The target was the ATP-binding sugar transporter Gifsy-2, from Azospirillum.

Target sequence: MMLDDIDDDLNEACLDEFGERAHGREILFRRPGADDHSMDGIYDENFVSIRVEDGAEISDVSPSLLIRLADLPAGVELGQSHRFVVRGTVRRVWDVQPDGHGMARVLLKDS

Starting minibinder sequence: SNPKLKKYYRFLEKTDKMLKKIPEDKELIRRRIYGMIGVYGKDYLSKEEIEEIKKKAEEILARN

The predicted pose of the binder on its target:
């Protein structure tokens, strides 16, 4: 993914101010067959998302993690086989919502 | 006095500088500002502090 200068600076500013590392915590990215990968991310335990079911809007509340995609190991494409360890809890990747500017919101479920 | 409010104002100062350099990315910057209010503000800032931050953010966005 190719990013302009403001994407990089803005994403860095978000992580520097609001990421788990700014509070002395690490996030571990976990995948089958590989060692855990330490990285930063912005955790929201009660993220509200909207989906449509049978023509009606349904609000879901779930943990989410906003991450910088470039912080993942090279060649990784996030999917449901992956896990994140956040604040001591292993959580599975449920959905991945890239924003086209170098960040992705990862919706998590308990593993 | 509130260190979490100071942190958010520091973030806004950074976004103001970015807008002056590349104003055509205004919508991305708006999304990041309001996104961080949603993640950060609800846990660490009072309702009054959130409204002050929103007012400041709109002043920054309106200048560019």
């Amino acid at each position: 993914m190719m990013l302009d200068d403001i994407d990089d600076d803005l994403n860095e500013a978000c992580l520097d101010e609001f990421g788990e590392r700014a509070h002395g915590r690490e996030i571990l990215f976990r995948r089958p067959g590989a060692d855990d990968h330490s990285m930063d991310g912005i955790y929201d335990e009660n993220f509200v998302s909207i989906r449509v079911e049978d023509g009606a809007e349904i609000s879901d509340v779930s943990p989410s993690l906003l991450i910088r995609l470039a912080d993942l190991p090279a060649g990784v494409e996030l999917g449901q086989s992956h896990r994140f360890v956040v604040r001591g809890t292993v959580r599975r990747v449920w959905d991945v919502q890239p924003d086209g500017h170098g960040m992705a919101r990862v919706l998590l479920k308990d593993s | 006095s509130n260190p979490k409010l100071k942190k958010y104002y520091r973030f806004l100062e950074k976004t103001d500088k970015m807008l002056k350099k590349i104003p055509e990315d205004k919508e991305l910057i708006r999304r990041r500002i309001y996104g961080m209010i949603g993640v950060y503000g609800k846990d660490y800032l009072s309702k009054e502090e959130i409204e002050e931050i929103k007012k400041k953010a709109e002043e920054i966005l309106a200048r560019n």

All structures and binding outcomes described here were computed by a prediction model, not measured.

The first candidate carried K7R, in the binder's first helix, where Lys7 lay against the target's Glu17 and hydrogen-bonded to its backbone. It came out far ahead of the starting design in the prediction and became the running best. Arg7 kept that bond, added one to the backbone of target Ala22 and formed a salt bridge with Glu17, probably because a guanidinium group can serve several acceptors at once. Elsewhere, binder Lys4 met target His23, and binder Arg31 hydrogen-bonded to target His101.

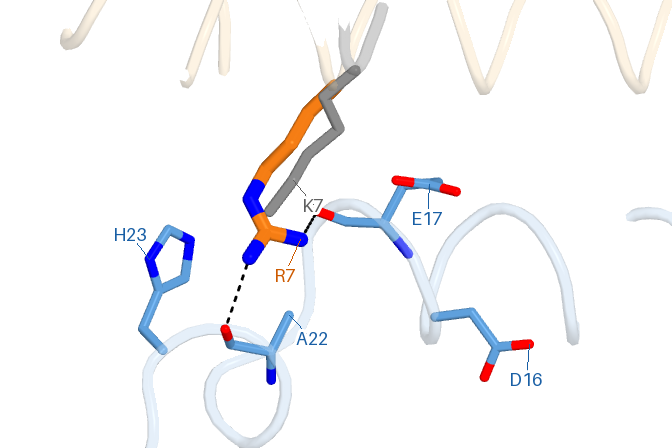
K7R with target Asp16, Glu17, Ala22 and His23, showing the old side chain in gray, the new one in orange and target residues in blue. The close-ups each come from a single predicted structure, whose polar contacts are dashed; the text follows the consensus of the predictions, so the two can differ.

D25L replaced an aspartate in the binder's loop that rested on the target's Ile6. Predicted binding was about the same, and the mutation was not kept. Leu25 also touched Ile6, but binder Met18 lost its contact with that residue, so one contact may have come at the expense of another.

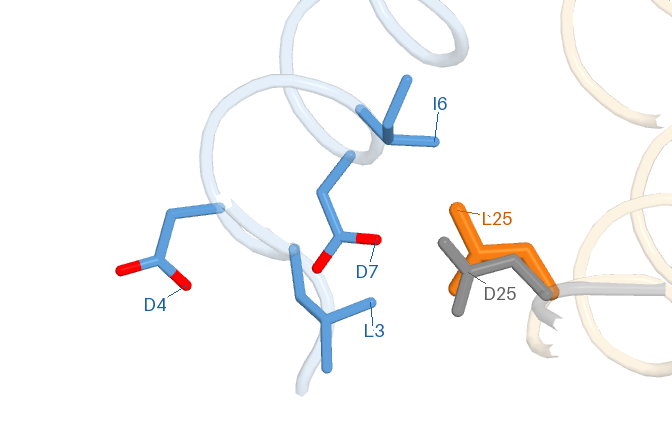
D25L beside target Leu3, Asp4, Ile6 and Asp7.

In the first helix, R10L changed an arginine that lay along the target's Glu17 and formed a salt bridge with it. This candidate was predicted to bind worse than the running best and was dropped. Leu10 only grazed Glu17, and the missing charge pair was the likely cost.

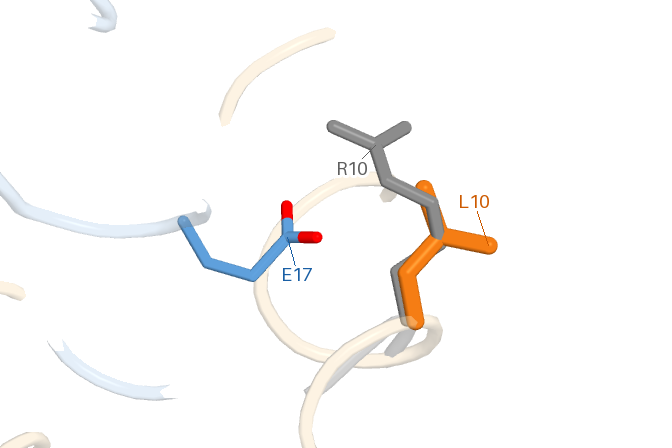
R10L next to target Glu17.

Y8F removed the hydroxyl from a first-helix tyrosine that sat against the target's Phe18. The prediction put it ahead, making K7R/Y8F the running best. Phe8 had the same partner, so the contacts alone did not explain the gain. A plain ring may suit this nonpolar spot because it has no hydroxyl to pull out of water.

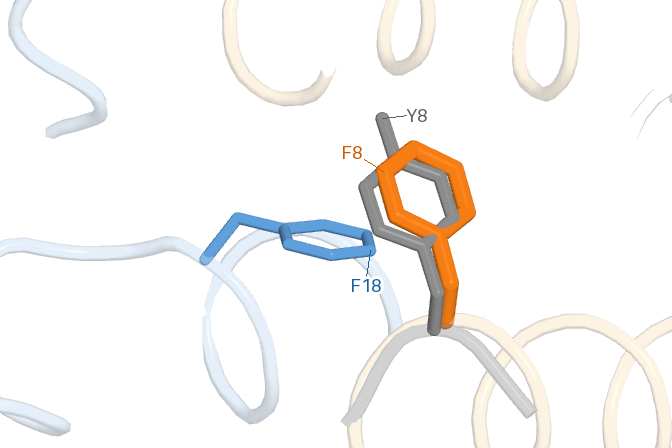
Y8F and the ring of target Phe18.

Y40F made the same substitution in the second helix, where Tyr40 touched the target's Phe18 and His23 and hydrogen-bonded to the latter. The candidate came out roughly level in the prediction, so Tyr40 stayed. Phe40 still met both residues, while binder Lys4 gained a hydrogen bond to His23, perhaps making up for the lost one.

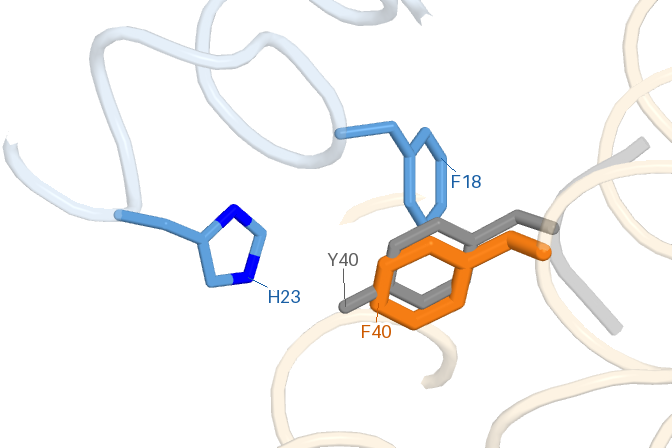
Y40F with target Phe18 and His23.

Also in the second helix, R31K exchanged an arginine that hydrogen-bonded to the target's His101. Predicted binding hardly moved, and the running best stood. Lys31 had no lasting contact with the target, which suggested that the bond to His101 contributed little.

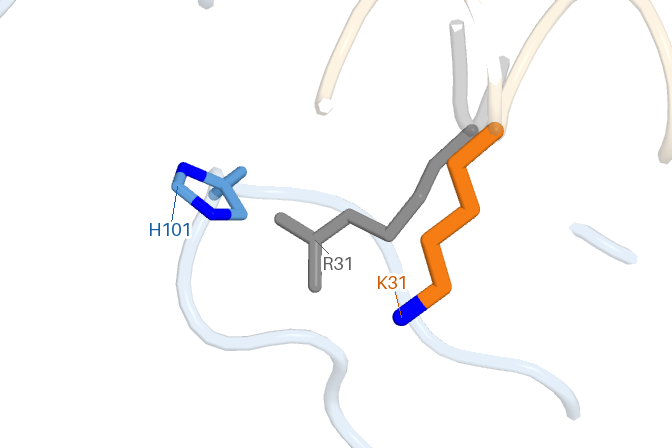
R31K near target His101.

K4H altered the start of the first helix, where Lys4 leaned on the target's His23. It was predicted to bind better, and the running best became K4H/K7R/Y8F. His4 made only glancing contact with His23, so no new interaction accounted for the improvement. A shorter, mostly neutral side chain may simply be easier to accommodate at this edge.

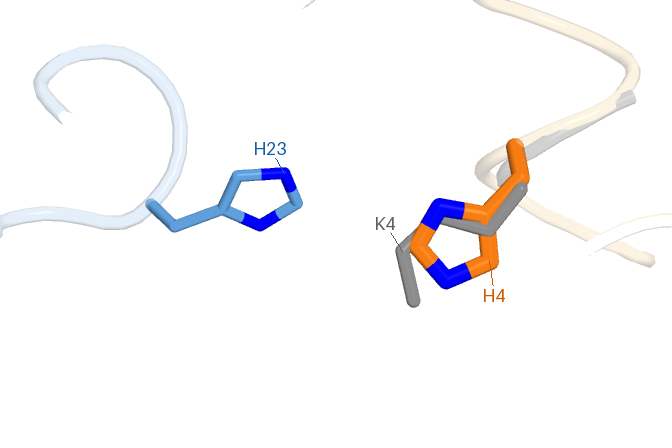
K4H alongside target His23.

F11L put a smaller hydrophobic residue in place of the first helix's Phe11, whose ring sat among the target's Leu10, Ala13, Cys14 and Phe18. The prediction placed it about even with the running best, and it was not carried forward. Of those partners, Leu11 kept Ala13 and Phe18, while binder Arg7 settled against target Glu17 and Phe18. An aromatic ring seemed dispensable here, possibly helped by that extra packing.

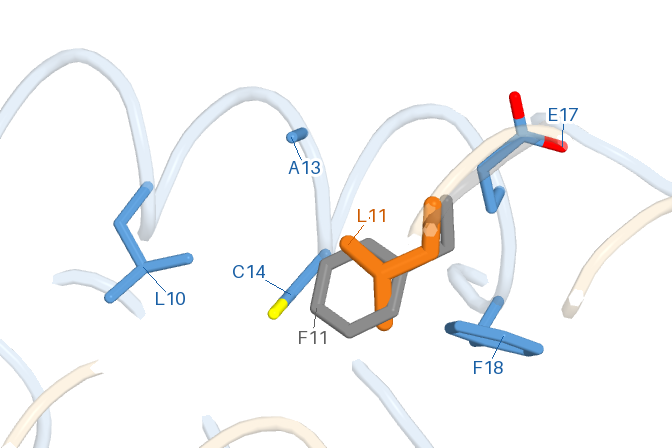
F11L among target Leu10, Ala13, Cys14, Glu17 and Phe18.

Toward the end of the second helix, K42N replaced a lysine that formed a salt bridge with the target's Asp44. The candidate came out behind in the prediction, and Lys42 was retained. Short, neutral Asn42 found no stable partner. A hydrogen bond appeared between binder Tyr44 and target Arg87, but apparently did not compensate for the lost charge pair.

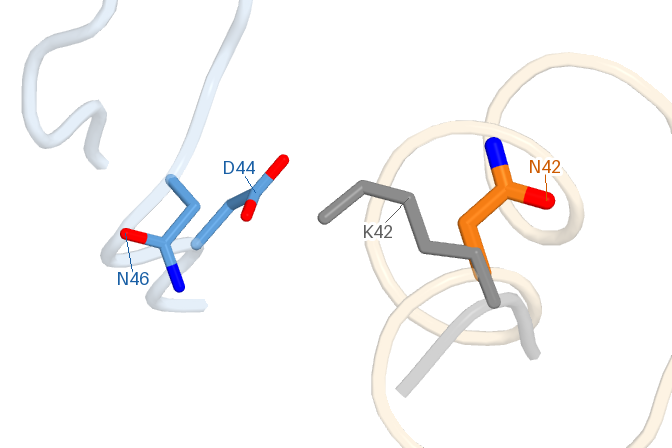
K42N with target Asp44 and Asn46.

V39H introduced an imidazole at a second-helix position where valine touched the target's Asp44. Predicted binding was essentially unchanged, so the valine remained. His39 lay against target Phe47 and Arg105 instead, seemingly an exchange of contacts of similar worth.

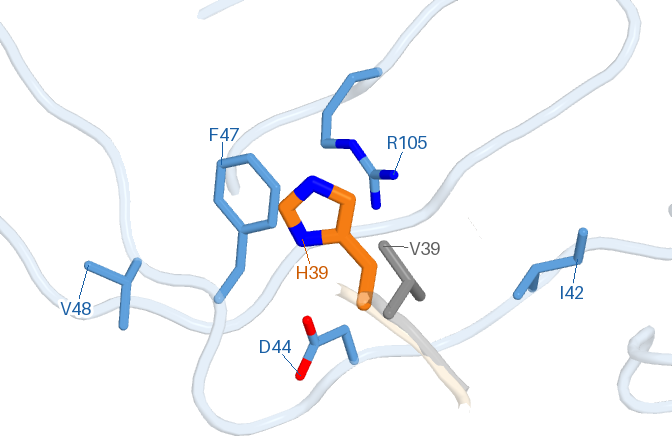
V39H with target Ile42, Asp44, Phe47, Val48 and Arg105.

R7D reversed the charge of binder Arg7, which hydrogen-bonded to the target backbone at Glu17 and Ala22. It was predicted to bind worse and was set aside. Asp7 touched target Phe18 and hydrogen-bonded to His23, but gave up the backbone bonds and brought a negative charge close to Glu17, which together probably explained the decline. Among the other shifts, binder Phe11 gained contact with target Glu17 and binder Arg32 lost contact with target Cys14.

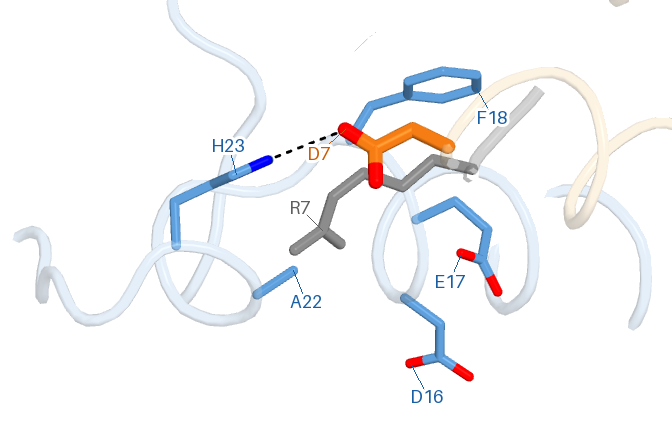
R7D among target Asp16, Glu17, Phe18, Ala22 and His23.

I29F enlarged a residue early in the second helix that rested against the target's Leu10. It came out neither ahead nor behind in the prediction and was not adopted. Phe29 reached target Ile6 as well as Leu10, but binder Asp25 lost its contact with Ile6, so the ring may only have redistributed the packing.

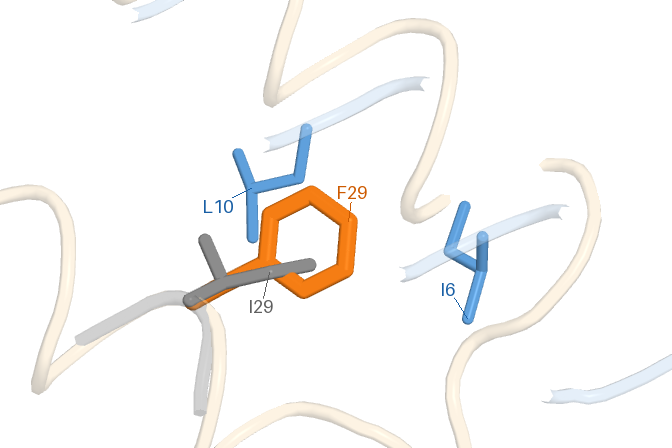
I29F beside target Ile6 and Leu10.

F8I swapped the ring of binder Phe8, which lay against the target's Phe18, for a branched aliphatic side chain. This candidate fell far behind in the prediction, and Phe8 stayed. Ile8 still touched Phe18, so a lost partner was not the explanation. With phenylalanine ahead of tyrosine and isoleucine faring poorly, the site appeared to favor a flat, nonpolar ring, and isoleucine's β-branching may also have fitted the helix less well.

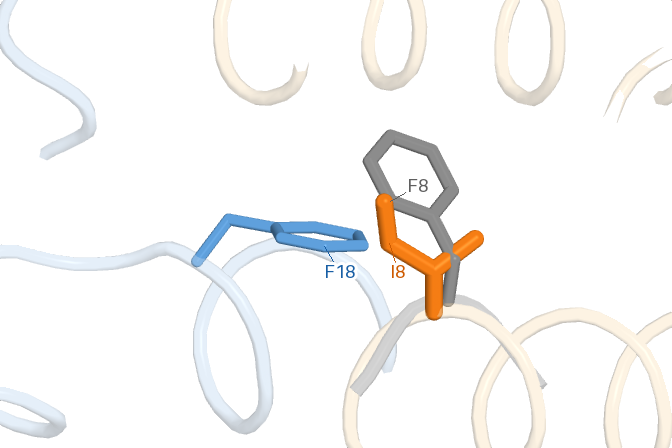
F8I next to target Phe18.

F11K placed a charge at binder position 11, where phenylalanine contacted the target's Leu10, Ala13, Cys14 and Phe18. It was predicted to bind far worse and was discarded. The model could not place this binder reliably, so no new contacts could be assigned. Since leucine had been tolerated, the likely problem was burying a charged amine in a hydrophobic patch.

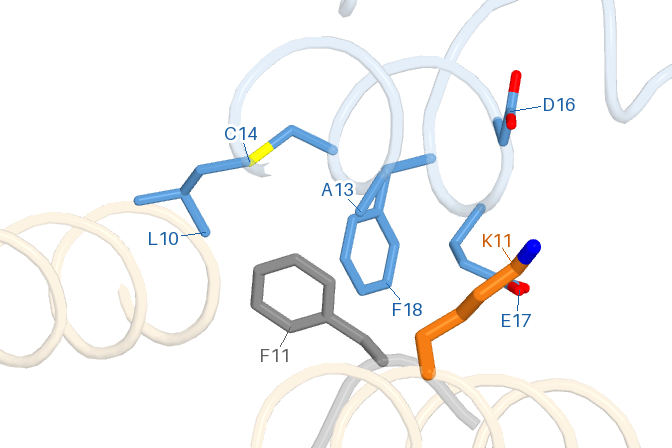
F11K laid onto the earlier design's pose, with target Leu10, Ala13, Cys14, Asp16, Glu17 and Phe18.

In the binder's loop, I22Q replaced an isoleucine that touched the target's Leu3 and Ile6. The candidate came out ahead in the prediction, and the mutation joined the running best. Gln22 only brushed Ile6, leaving the gain unexplained by contacts. One possibility is that this position is partly exposed to water and suits a polar side chain.

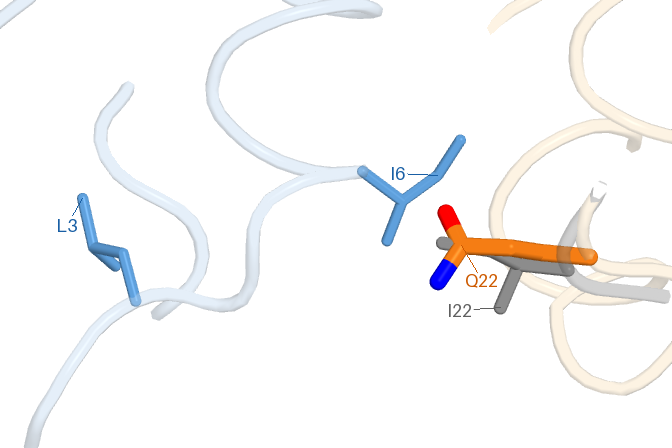
I22Q near target Leu3 and Ile6.

R32K changed a second-helix arginine that lay against the target's Leu10, Cys14 and Met103, hydrogen-bonded to Asn11 and formed a salt bridge with Asp99. Predicted binding stayed about the same, and Arg32 was kept. Lys32 lost Cys14 and Met103 but preserved the Leu10 contact and both polar interactions, which appeared to be enough.

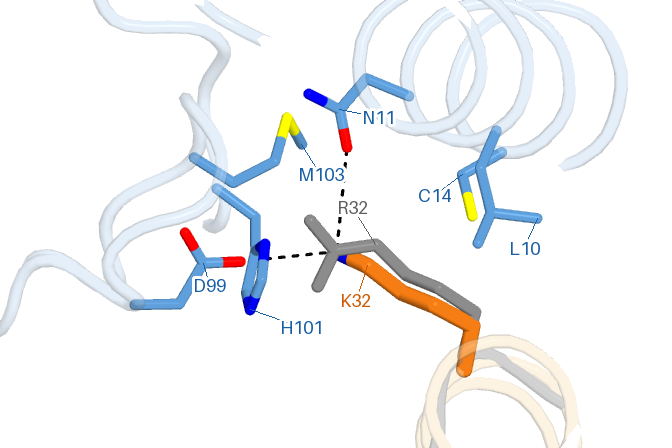
R32K with target Leu10, Asn11, Cys14, Asp99, His101 and Met103.

M36W put an indole in the middle of the second helix, where methionine nestled between the target's Cys14, Phe18 and Ile42. The prediction placed it far behind the running best, and it was rejected. Trp36 kept those partners and reached target Leu66, but binder Arg32 lost its Cys14 contact and its salt bridge with target Asp99. The bulky ring probably crowded the site, outweighing new contacts from binder Lys14 to target Ala13 and from binder Ile29 to target Ile6.

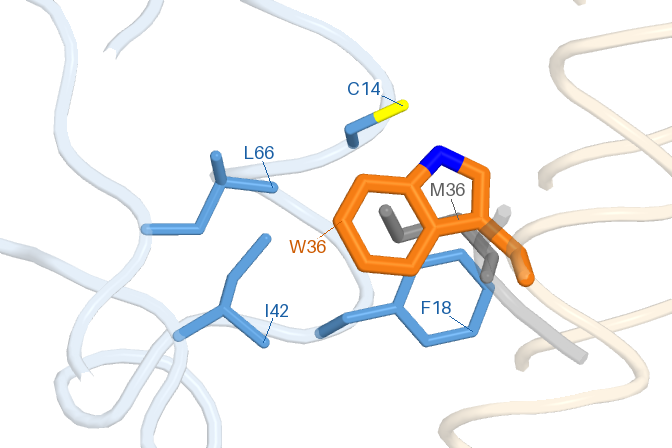
M36W among target Cys14, Phe18, Ile42 and Leu66.

M36Y gave the same position a smaller, hydroxyl-bearing ring, again replacing the methionine that met target Cys14, Phe18 and Ile42. It too was predicted to bind far worse, so Met36 remained. Tyr36 likewise added target Leu66, and binder Phe11 gained target Glu17, while binder Arg32 lost Cys14 but kept its salt bridge. A poor fit for large, rigid rings was therefore a likelier shared cause than the loss of that bridge.

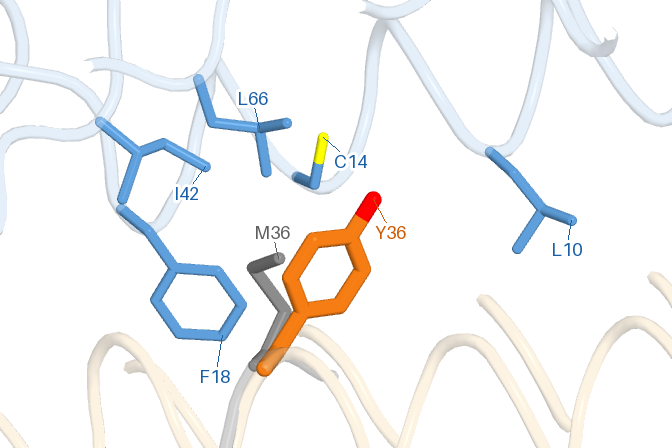
M36Y among target Leu10, Cys14, Phe18, Ile42 and Leu66.

R32Y removed the charge of binder Arg32, which paired with the target's Asp99, hydrogen-bonded to Asn11 and touched Leu10, Cys14 and Met103. The candidate was about level in the prediction and was not taken up. Tyr32 rested on Leu10 and Cys14 and hydrogen-bonded to Asn11 and Asp99, while binder Ile29 reached target Ile6 and binder Tyr44 bonded to target Arg87. As with lysine, a long side chain with a hydrogen-bonding tip seemed sufficient, here even without a charge.

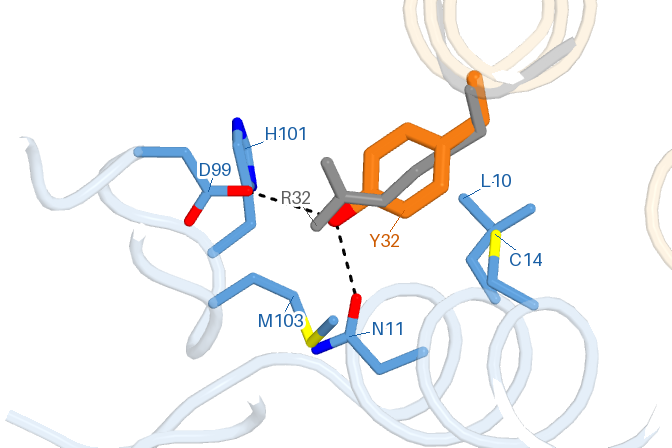
R32Y with target Leu10, Asn11, Cys14, Asp99, His101 and Met103.

The best candidate of the series was K4H/K7R/Y8F/I22Q, which was predicted to bind far better than the starting design and had a confidently modelled interface.

Its sequence was: SNPHLKRFYRFLEKTDKMLKKQPEDKELIRRRIYGMIGVYGKDYLSKEEIEEIKKKAEEILARN

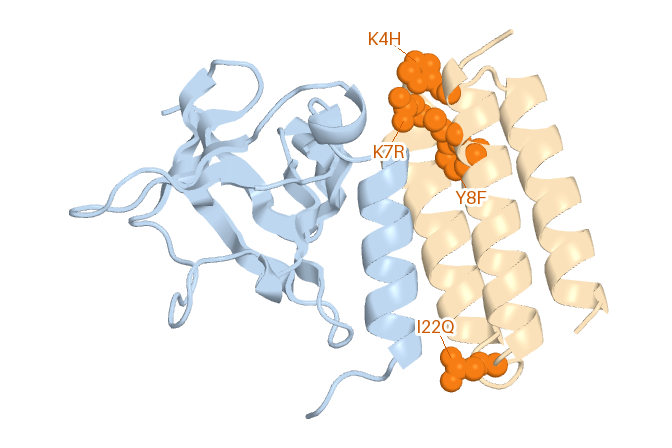
The whole final complex, with the target in pale blue, the binder in pale orange and the side chains changed by K4H/K7R/Y8F/I22Q as orange spheres.

Overall, the predictions favored a binder that covered the nonpolar face of the target helix running through Ile6, Leu10, Ala13, Cys14 and Phe18. On the binder, that meant an aromatic ring at position 8, preferably phenylalanine, a hydrophobic residue such as phenylalanine or leucine at 11, and flexible methionine at 36. Binder Met18 and Leu28 also lay on this face but were never varied.

Around that core, the predictions favored positive side chains facing the target's acids: binder Arg10 opposite target Glu17, joined by the unvaried binder Lys14, and binder Lys42 opposite target Asp44. Arginine did best at binder position 7, where it bonded to the target's backbone, while position 32 accepted arginine, lysine or tyrosine, each reaching target Asn11 and Asp99. At the binder's edges, histidine at 4 and glutamine at 22 were preferred despite making little contact, and the mutations tried at 25, 29, 31, 39 and 40 made little difference.

The changes to avoid, according to the predictions, were above all a bulky ring at binder position 36, lysine at 11 and isoleucine in place of the ring at 8, followed by an acid at 7 and the loss of the positive charge at 10 or 42.